The target is an inhibitor I9 domain-containing protein from Rhizoctonia solani.

Target sequence: MQASGRVPISRAGDSAIPGTYIVTLKPDCNLKSHLDSMKQTHQDATPSQFQVIHEFDILKGYQAKLGGPVLDHLTQRNDVKAIVEERRGTLDGIDALDGGY

Starting antibody Fv, with each chain numbered sequentially: VH: EVKLVESGGGLVQPGGSLKLSCATSGFTFSSYNMYWVRQNSEKRLEWVAFISSSGSKIFYADIVKGRFTISRDNAKNTLYLQMSRLKSEDTAMYYCTRAMSHLGESYFYYGYLADWGQGTLVTVSA VL: DIQMTQTTSSLSASLGDRVTISCRASQDVVIFLNWYQQKPDGTVKLLIFYDYILQSGVPSRFSGSGSGTDYSLTISNLEQEDIATYFCQQSLLLPITFGGGTKLEIL

Folding the sequences together gives this model.
């Protein structure tokens, strides 16, 4: 148990896609339960504050628009592993669907 | 079964050229990003080049820019690396690798190297 | 560029042991940390991708963990075929970069 157990937000700086984040969960956690809890807690949030864009298939995580108190809540949750500000890579114009099967 | 088979390595003098090939089978080649990765005599692994599944995006490590050209022929299921103006520090085992990602649109080029060939040795010496 | 450091270059252990191999990144790589095994004959295969996800066909005695800049590969119940060199690799940013490797030998 950490005395200051906040999950840091990995910021993208000048490469940021503002307001969009990737959230990953710890491997022993349930994504559906996490999202249900978030939706209940933030049921009056605007879409810019909380809107799930994409849930990942093989990784417990999602892409979402997040803002203000929703982001702050995520940094304090016991089930969150990482919070990453979405970014334009150095590869501008990257093929988004490469590597499927 | 996935197979990646590199060829075209050999001994070459500084300033020389070689073209490496990687023949692939067992997967839909045109659907996957590909990398060249090399391992030098100190056993360090270094990224060399990347090419997207369509060939529309190509990136190089700084140390090979302007000297190496990655390409692919999706009809022949083959990846290539044209190397020119070779230097002694280019001496390495060159691996062809298939990248994979399952994280959606924004992250495919950050993929992991799911399959590796056996490598082809390039030796650059006077 | 993101530098990957494996400070232990060589490690010896006995059959049946639990072994942990460490990897440190020069900046936060979040979950974009992968592990590879290179056998003595030079063949390389993926063990773990995205921090902790086990590649199909890899024995469950392999596991990954970590966060931020610090990551580990753990091999429980060490077996003879685990003699290899182990590399970490980040895929957050280009250039993708590898650690220097940790060679595992069995006593």
């Amino acid at each position: 148990m950490q005395a200051s157990g906040r999950v840091p937000i990995s910021r993208a700086g000048d490469s940021a896609i503002p307001g969009t984040y990737i959230v990953t969960l710890k491997p022993d956690c349930n994504l559906k339960s996490h999202l249900d809890s978030m939706k209940q807690t933030h049921q009056d949030a605007t879409p810019s504050q909380f809107q799930v864009i994409h849930e990942f298939d093989i990784l417990k995580g999602y892409q979402a628009k997040l803002g203000g108190p929703v982001l702050d809540h995520l940094t304090q949750r016991n089930d969150v592993k990482a919070i990453v500000e979405e970014r334009r890579g150095t590869l501008d114009g990257i093929d988004a669907l490469d590597g499927g099967y | 079964e996935v197979k990646l088979v590199e060829s075209g390595g050999g001994l070459v003098q500084p300033g020389g050229s070689l073209k490496l090939s990687c023949a692939t089978s067992g997967f839909t080649f045109s659907s996957y990003n590909m990398y060249w990765v090399r391992q030098n005599s100190e056993k360090r692994l270094e990224w060399v080049a990347f090419i997207s599944s369509s060939g529309s995006k190509i990136f190089y490590a700084d140390i090979v820019k302007g000297r190496f050209t990655i390409s692919r022929d999706n009809a022949k299921n083959t990846l290539y690396l044209q190397m020119s103006r070779l230097k002694s520090e280019d001496t390495a085992m060159y691996y062809c690798t298939r990248a994979m990602s399952h994280l959606g649109e924004s992250y495919f080029y950050y993929g992991y190297l799911a399959d590796w060939g056996q490598g082809t040795l390039v030796t650059v010496s006077a | 560029d993101i530098q990957m450091t494996q400070t232990t270059s060589s490690l010896s252990a006995s059959l049946g042991d639990r072994v942990t191999i460490s990897c440190r990144a020069s900046q936060d790589v979040v979950i974009f940390l992968n592990w590879y095994q290179q056998k003595p004959d030079g063949t390389v295969k993926l063990l773990i991708f995205y921090d902790y996800i086990l590649q199909s066909g890899v024995p469950s005695r392999f596991s990954g963990s970590g966060s931020g800049t610090d990551y580990s590969l753990t091999i429980s119940n060490l077996e003879q075929e685990d003699i290899a060199t182990y590399f970490c690799q980040q895929s957050l940013l280009l250039p993708i970069t590898f650690g220097g490797g940790t060679k595992l030998e069995i006593l």

The structures and binding effects described here are computed predictions, and none has been measured.

Trial 1 applies heavy Y32E and heavy Y110F to the starting design, which serves as the template until a design outranks it. Heavy Y32 packs against target G99, while heavy Y110 only grazes target R87 and G89. The design ranks about level with the template and is not kept. The pose shifts, with heavy E32 losing steady contact and heavy F110 meeting target I94, so a loss and a gain may cancel.

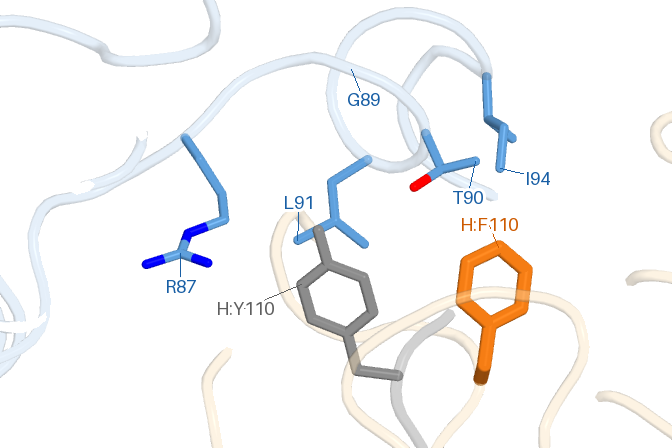
Heavy Y110F is shown with target R87, G89 and I94, with the old side chain gray, the new one orange and target residues blue. Only one of the repeated predictions is pictured each time, with dashes for its possible hydrogen bonds; the text goes by what most predictions agree on, which may be fewer bonds.

Trial 2 pairs heavy Y110N, at that same lightly engaged position, with light I53F, whose isoleucine rests on target L59. By the model, this variant is far less likely to bind. No reliable pose emerges. A rigid ring may fit poorly beside target L59, but the loss of the heavy-chain aromatic could also be responsible.

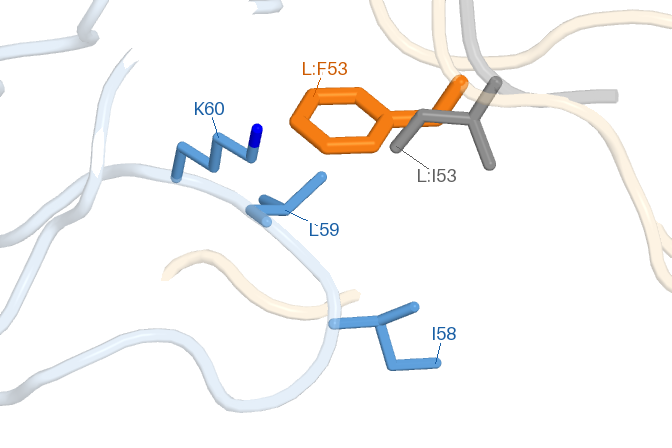
Light I53F is shown with target I58, L59 and K60.

Trial 3 combines heavy S56I and light D51S. Heavy S56 has no stable partner, whereas light D51 forms a salt bridge with target K81. The result ranks far worse, and the model cannot place it with confidence. Serine cannot balance the lysine's positive charge, which makes the lost bridge the likelier cause.

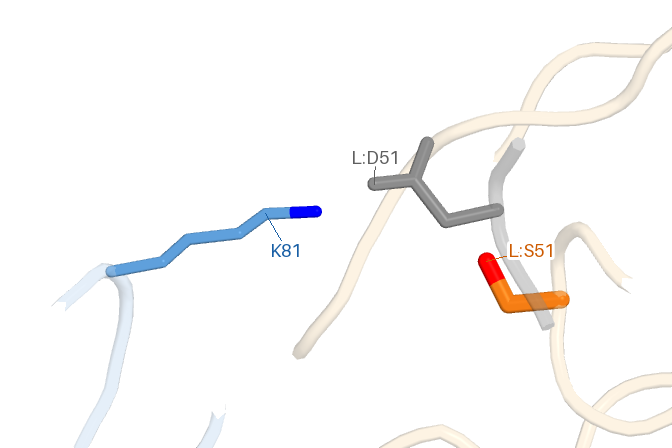
Light D51S is shown with target K81.

In trial 4, light D51N alters the same bridge, and light I31A replaces an isoleucine lying against target T24, L59 and K81. Again the design ranks far worse, with no dependable pose. Asparagine keeps roughly the shape of aspartate without its charge, and alanine is much shorter than isoleucine, so both edits probably withdraw support from target K81.

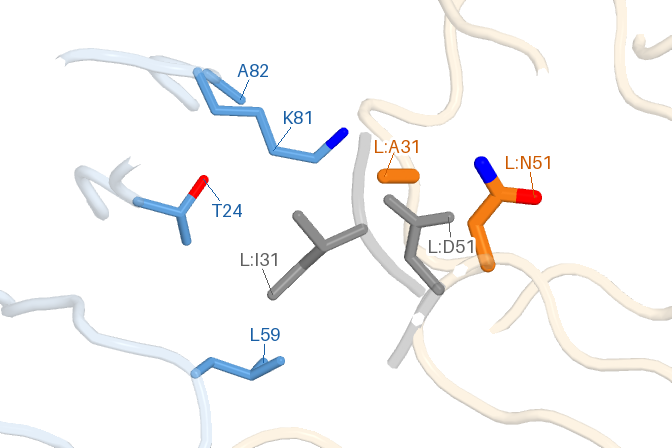
Light I31A and D51N are shown with target T24, L59 and K81.

Trial 5 introduces heavy S53A, at a serine with no lasting contact, and light L92N, at a leucine that brushes target R87. The ranking hardly moves, and the template stays. In a shifted pose, heavy A53 remains unengaged, while light N92 hydrogen-bonds to target R87 through both backbone and side chain. New hydrogen bonds need not pay, perhaps because their groups must first give up water.

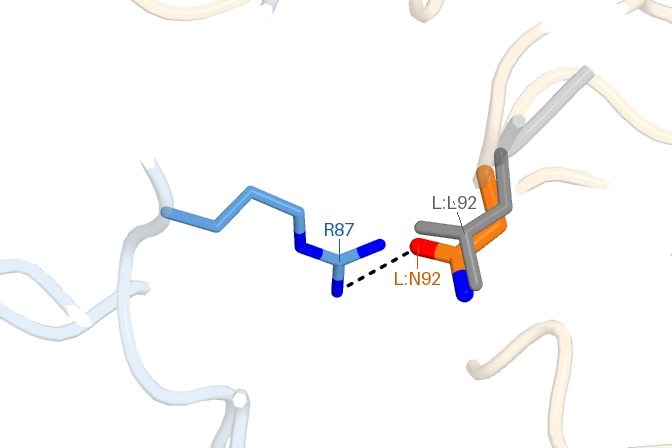
Light L92N is shown with target R87.

Trial 6 makes heavy E105Y and light Y52R. The glutamate has no steady contact, and the tyrosine lies against target P27 and K81. Binding is far less likely, by the model, and the pose is uncertain. Arginine plausibly does harm by replacing a flat packing surface with a positive charge beside a lysine.

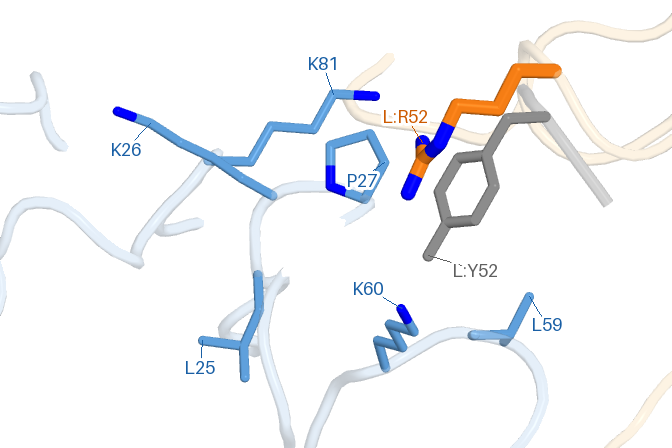
Light Y52R is shown with target P27, K60 and K81.

Trial 7 joins heavy Y109L, whose tyrosine contacts target L91, to light D51G, which replaces the partner of target K81. This design ranks worse and yields no trustworthy pose. Serine, asparagine and glycine at light 51 have now all accompanied a decline. Each came with another edit, but together they suggest that the negative charge matters.

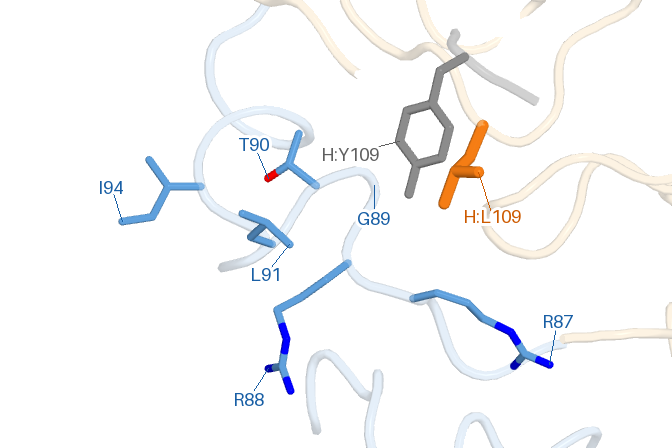
Heavy Y109L is shown with target R87, G89 and L91.

Trial 8 makes heavy H102E and light L92F. The histidine packs against target I58, and the leucine just reaches target R87. The design ranks far better and becomes the template. Heavy E102 lies against target F56 and I58 and hydrogen-bonds to the backbone of target D57 and I58, probably because a carboxylate suits a loop's exposed NH groups. The backbone of light F92 bonds to target R87. As the pose shifts, heavy L103 gains target I22, heavy Y109 and Y110 engage target R87, and heavy F59 and light L94 leave target L91. The benefit may belong to this whole rearrangement.

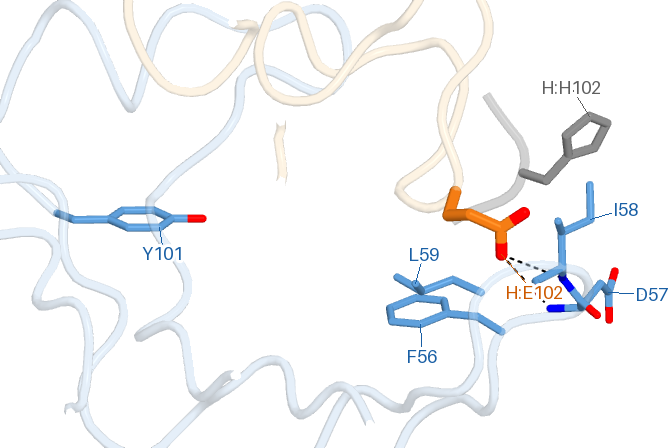
Heavy H102E is shown with target F56, D57, I58 and L59.

Trial 9 tests heavy F59D and heavy L103F. In the new template, heavy F59 touches target L97, and heavy L103 sits on target I22 and F56. The variant is about as likely to bind, by the model, and is set aside. Heavy D59 loses steady contact, heavy F103 keeps the leucine's partners, and heavy E102 adds a bond to the backbone of target L59. The hydrophobic patch seems to accept either leucine or phenylalanine.

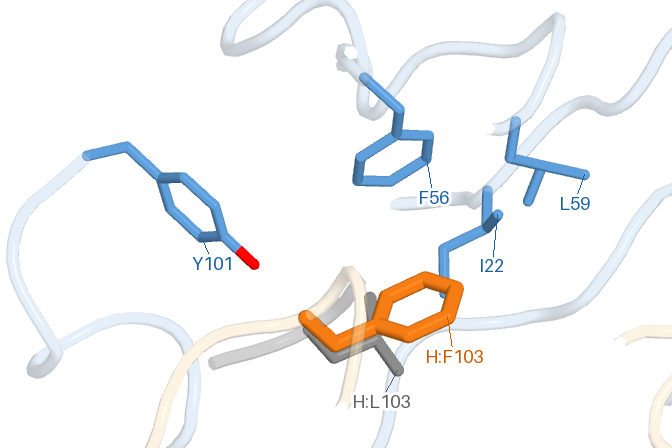
Heavy L103F is shown with target I22, F56 and L59.

Trial 10 brings light V30S and light F49H, replacing residues that pack against target V84 and I58, respectively. The rank is essentially unchanged, as is the template. Light S30 only skims the surface, light H49 disengages, and heavy E102 loses contact with target F56 and D57. Neighbors may compensate, since light F32 now covers target V84, and light D28 and F92 reach target S10.

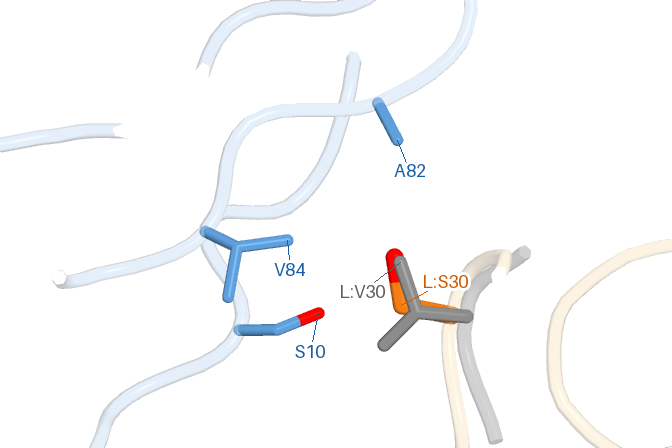
Light V30S is shown with target S10, A82 and V84.

Trial 11 couples heavy K57R with the reversion light F92L. The lysine rests on target L97, and the phenylalanine's backbone bonds to target R87. The pair ranks worse. The pose moves, leaving heavy R57 barely reaching target A96 and light L92 against target R87 without the hydrogen bond. The ring may help position that backbone, although either edit could explain the decline.

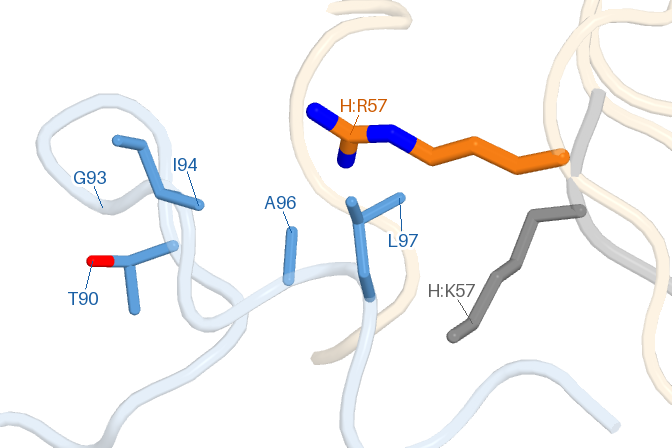
Heavy K57R is shown with target I94, A96 and L97.

Trial 12 makes heavy F108I and light L93N. The phenylalanine has no consistent contact, and the leucine sits at the edge of target R87. By the model, the design is more likely to bind, and both edits enter the template. Heavy I108 packs against target G89, which heavy Y107 leaves, and light N93 hydrogen-bonds to target R87. Isoleucine may fit more closely against the glycine, while an amide oxygen offers arginine an acceptor that leucine lacks.

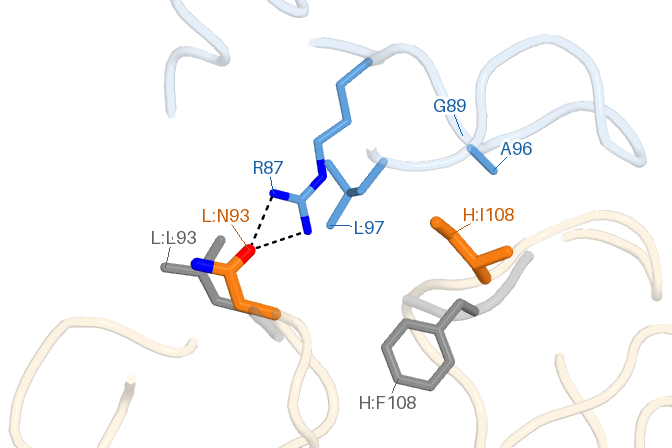
Heavy F108I and light L93N are shown with target R87 and G89.

Trial 13 combines heavy E102Y with light F92L. The glutamate bonds to the backbone of target D57, I58 and L59, and the phenylalanine both packs against and bonds to target R87. This variant ranks far worse. In an altered pose, heavy Y102 trades those backbone bonds for packing on target I22, F56 and L59, while heavy L103 loses target I22. Light L92 scarcely touches target R87. The bulky tyrosine may crowd its neighbor, and the light-chain reversion again accompanies a decline.

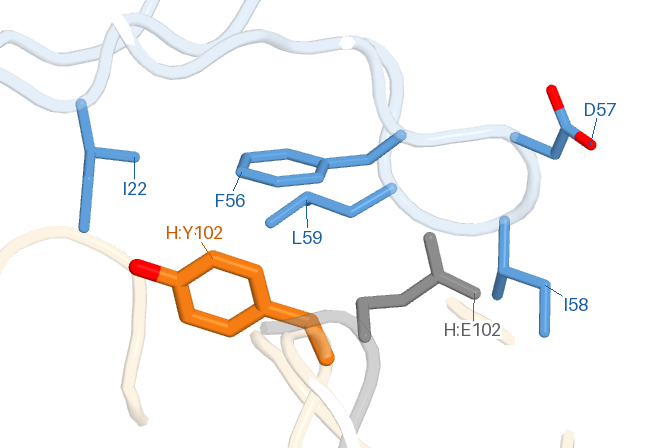
Heavy E102Y is shown with target I22, F56, D57, I58 and L59.

Trial 14 replaces the same glutamate through heavy E102V and adds heavy Y107S, removing a tyrosine that hydrogen-bonds to target E86. The design ranks about the same and is not adopted. The pose adjusts: heavy V102 packs against target F56 and L59, heavy S107 loses steady contact, and heavy Y109 bonds to the backbone of target R88. The glutamate's bonds therefore appear replaceable, at least with a compact hydrophobic residue there and light F92 retained.

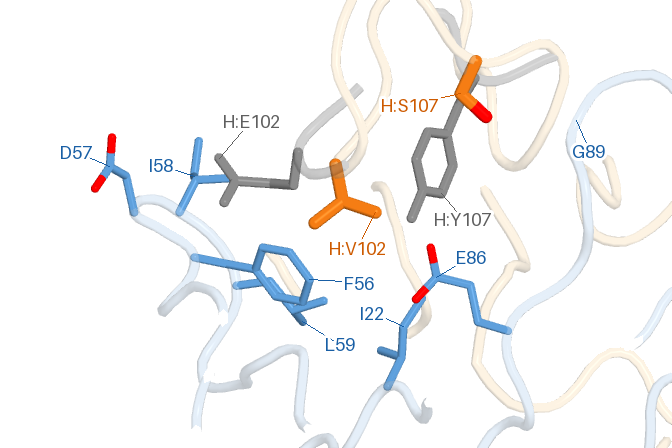
Heavy E102V and Y107S are shown with target F56, L59 and E86.

Trial 15 makes heavy I108F and light N93R, changing the residues that pack against target G89 and bond to target R87. The model rates it less likely to bind. Restored heavy F108 again finds no stable partner, and light R93 brings a positive charge close to target R87. Lost packing and repulsion probably both contribute.

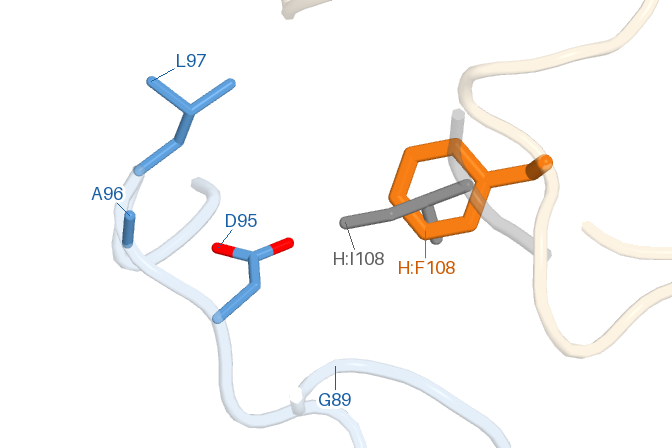
Heavy I108F is shown with target G89, A96 and L97.

Trial 16 introduces heavy K57S and heavy Y107R. The lysine now only brushes target I94, and the tyrosine hydrogen-bonds to target E86. The design ranks better and replaces the template. Heavy R107 forms a salt bridge with target E86, while heavy S57 bonds to the side chain and backbone of target D92. Heavy S52 also engages target L91 and D92, and heavy S106 pairs backbone to backbone with target L91, although light F49 loses target I58. Charge pairing and a shorter side chain that lets the loops approach are both plausible contributors.

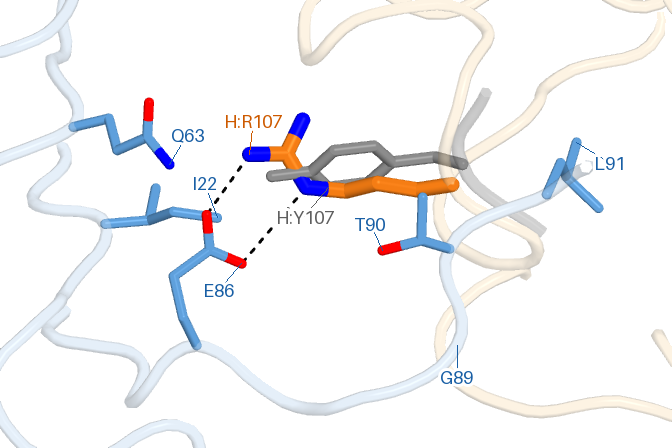
Heavy Y107R is shown with target Q63, E86 and L91.

This design is the best overall, ranking far better than the start with a confidently predicted interface. It carries heavy K57S, H102E, Y107R and F108I, and light L92F and L93N.

Final sequence: VH: EVKLVESGGGLVQPGGSLKLSCATSGFTFSSYNMYWVRQNSEKRLEWVAFISSSGSSIFYADIVKGRFTISRDNAKNTLYLQMSRLKSEDTAMYYCTRAMSELGESRIYYGYLADWGQGTLVTVSA VL: DIQMTQTTSSLSASLGDRVTISCRASQDVVIFLNWYQQKPDGTVKLLIFYDYILQSGVPSRFSGSGSGTDYSLTISNLEQEDIATYFCQQSFNLPITFGGGTKLEIL

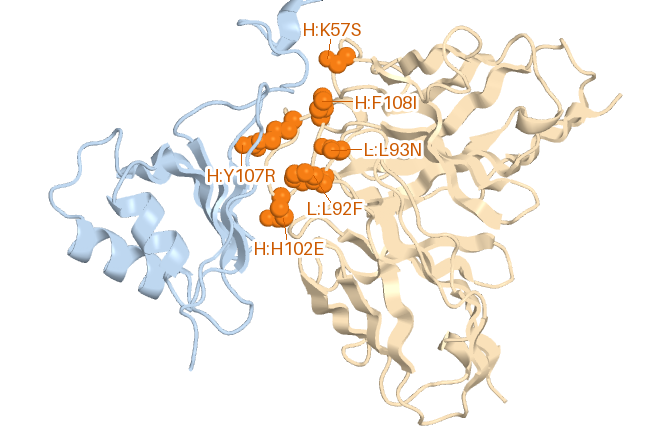
The final complex is shown with the target pale blue, the binder pale orange and the changed side chains as orange spheres.

Because the edits came in pairs, individual preferences remain inferences. The predictions favor surrounding target K81 with an acid at light 51 and packing from light I31 and Y52, and covering target L59 with light I31 and I53. The target's hydrophobic I22 and F56 suit leucine or phenylalanine at heavy 103. Next door, heavy 102 can use glutamate to bond to the target backbone or valine to pack.

Along the target loop from E86 to D92, the predictions favor arginine at heavy 107 opposite E86, and light F92 and N93 with heavy Y109 and Y110 around target R87. Isoleucine at heavy 108 fits against target G89 and L91, and serines at heavy 52, 54, 56 and 57 supply hydrogen bonds to target D92. They disfavor removing the acid at light 51, placing positive charges beside target K81 or R87, returning light 92 to leucine and, more tentatively, adding bulky rings at heavy 102 or light 53.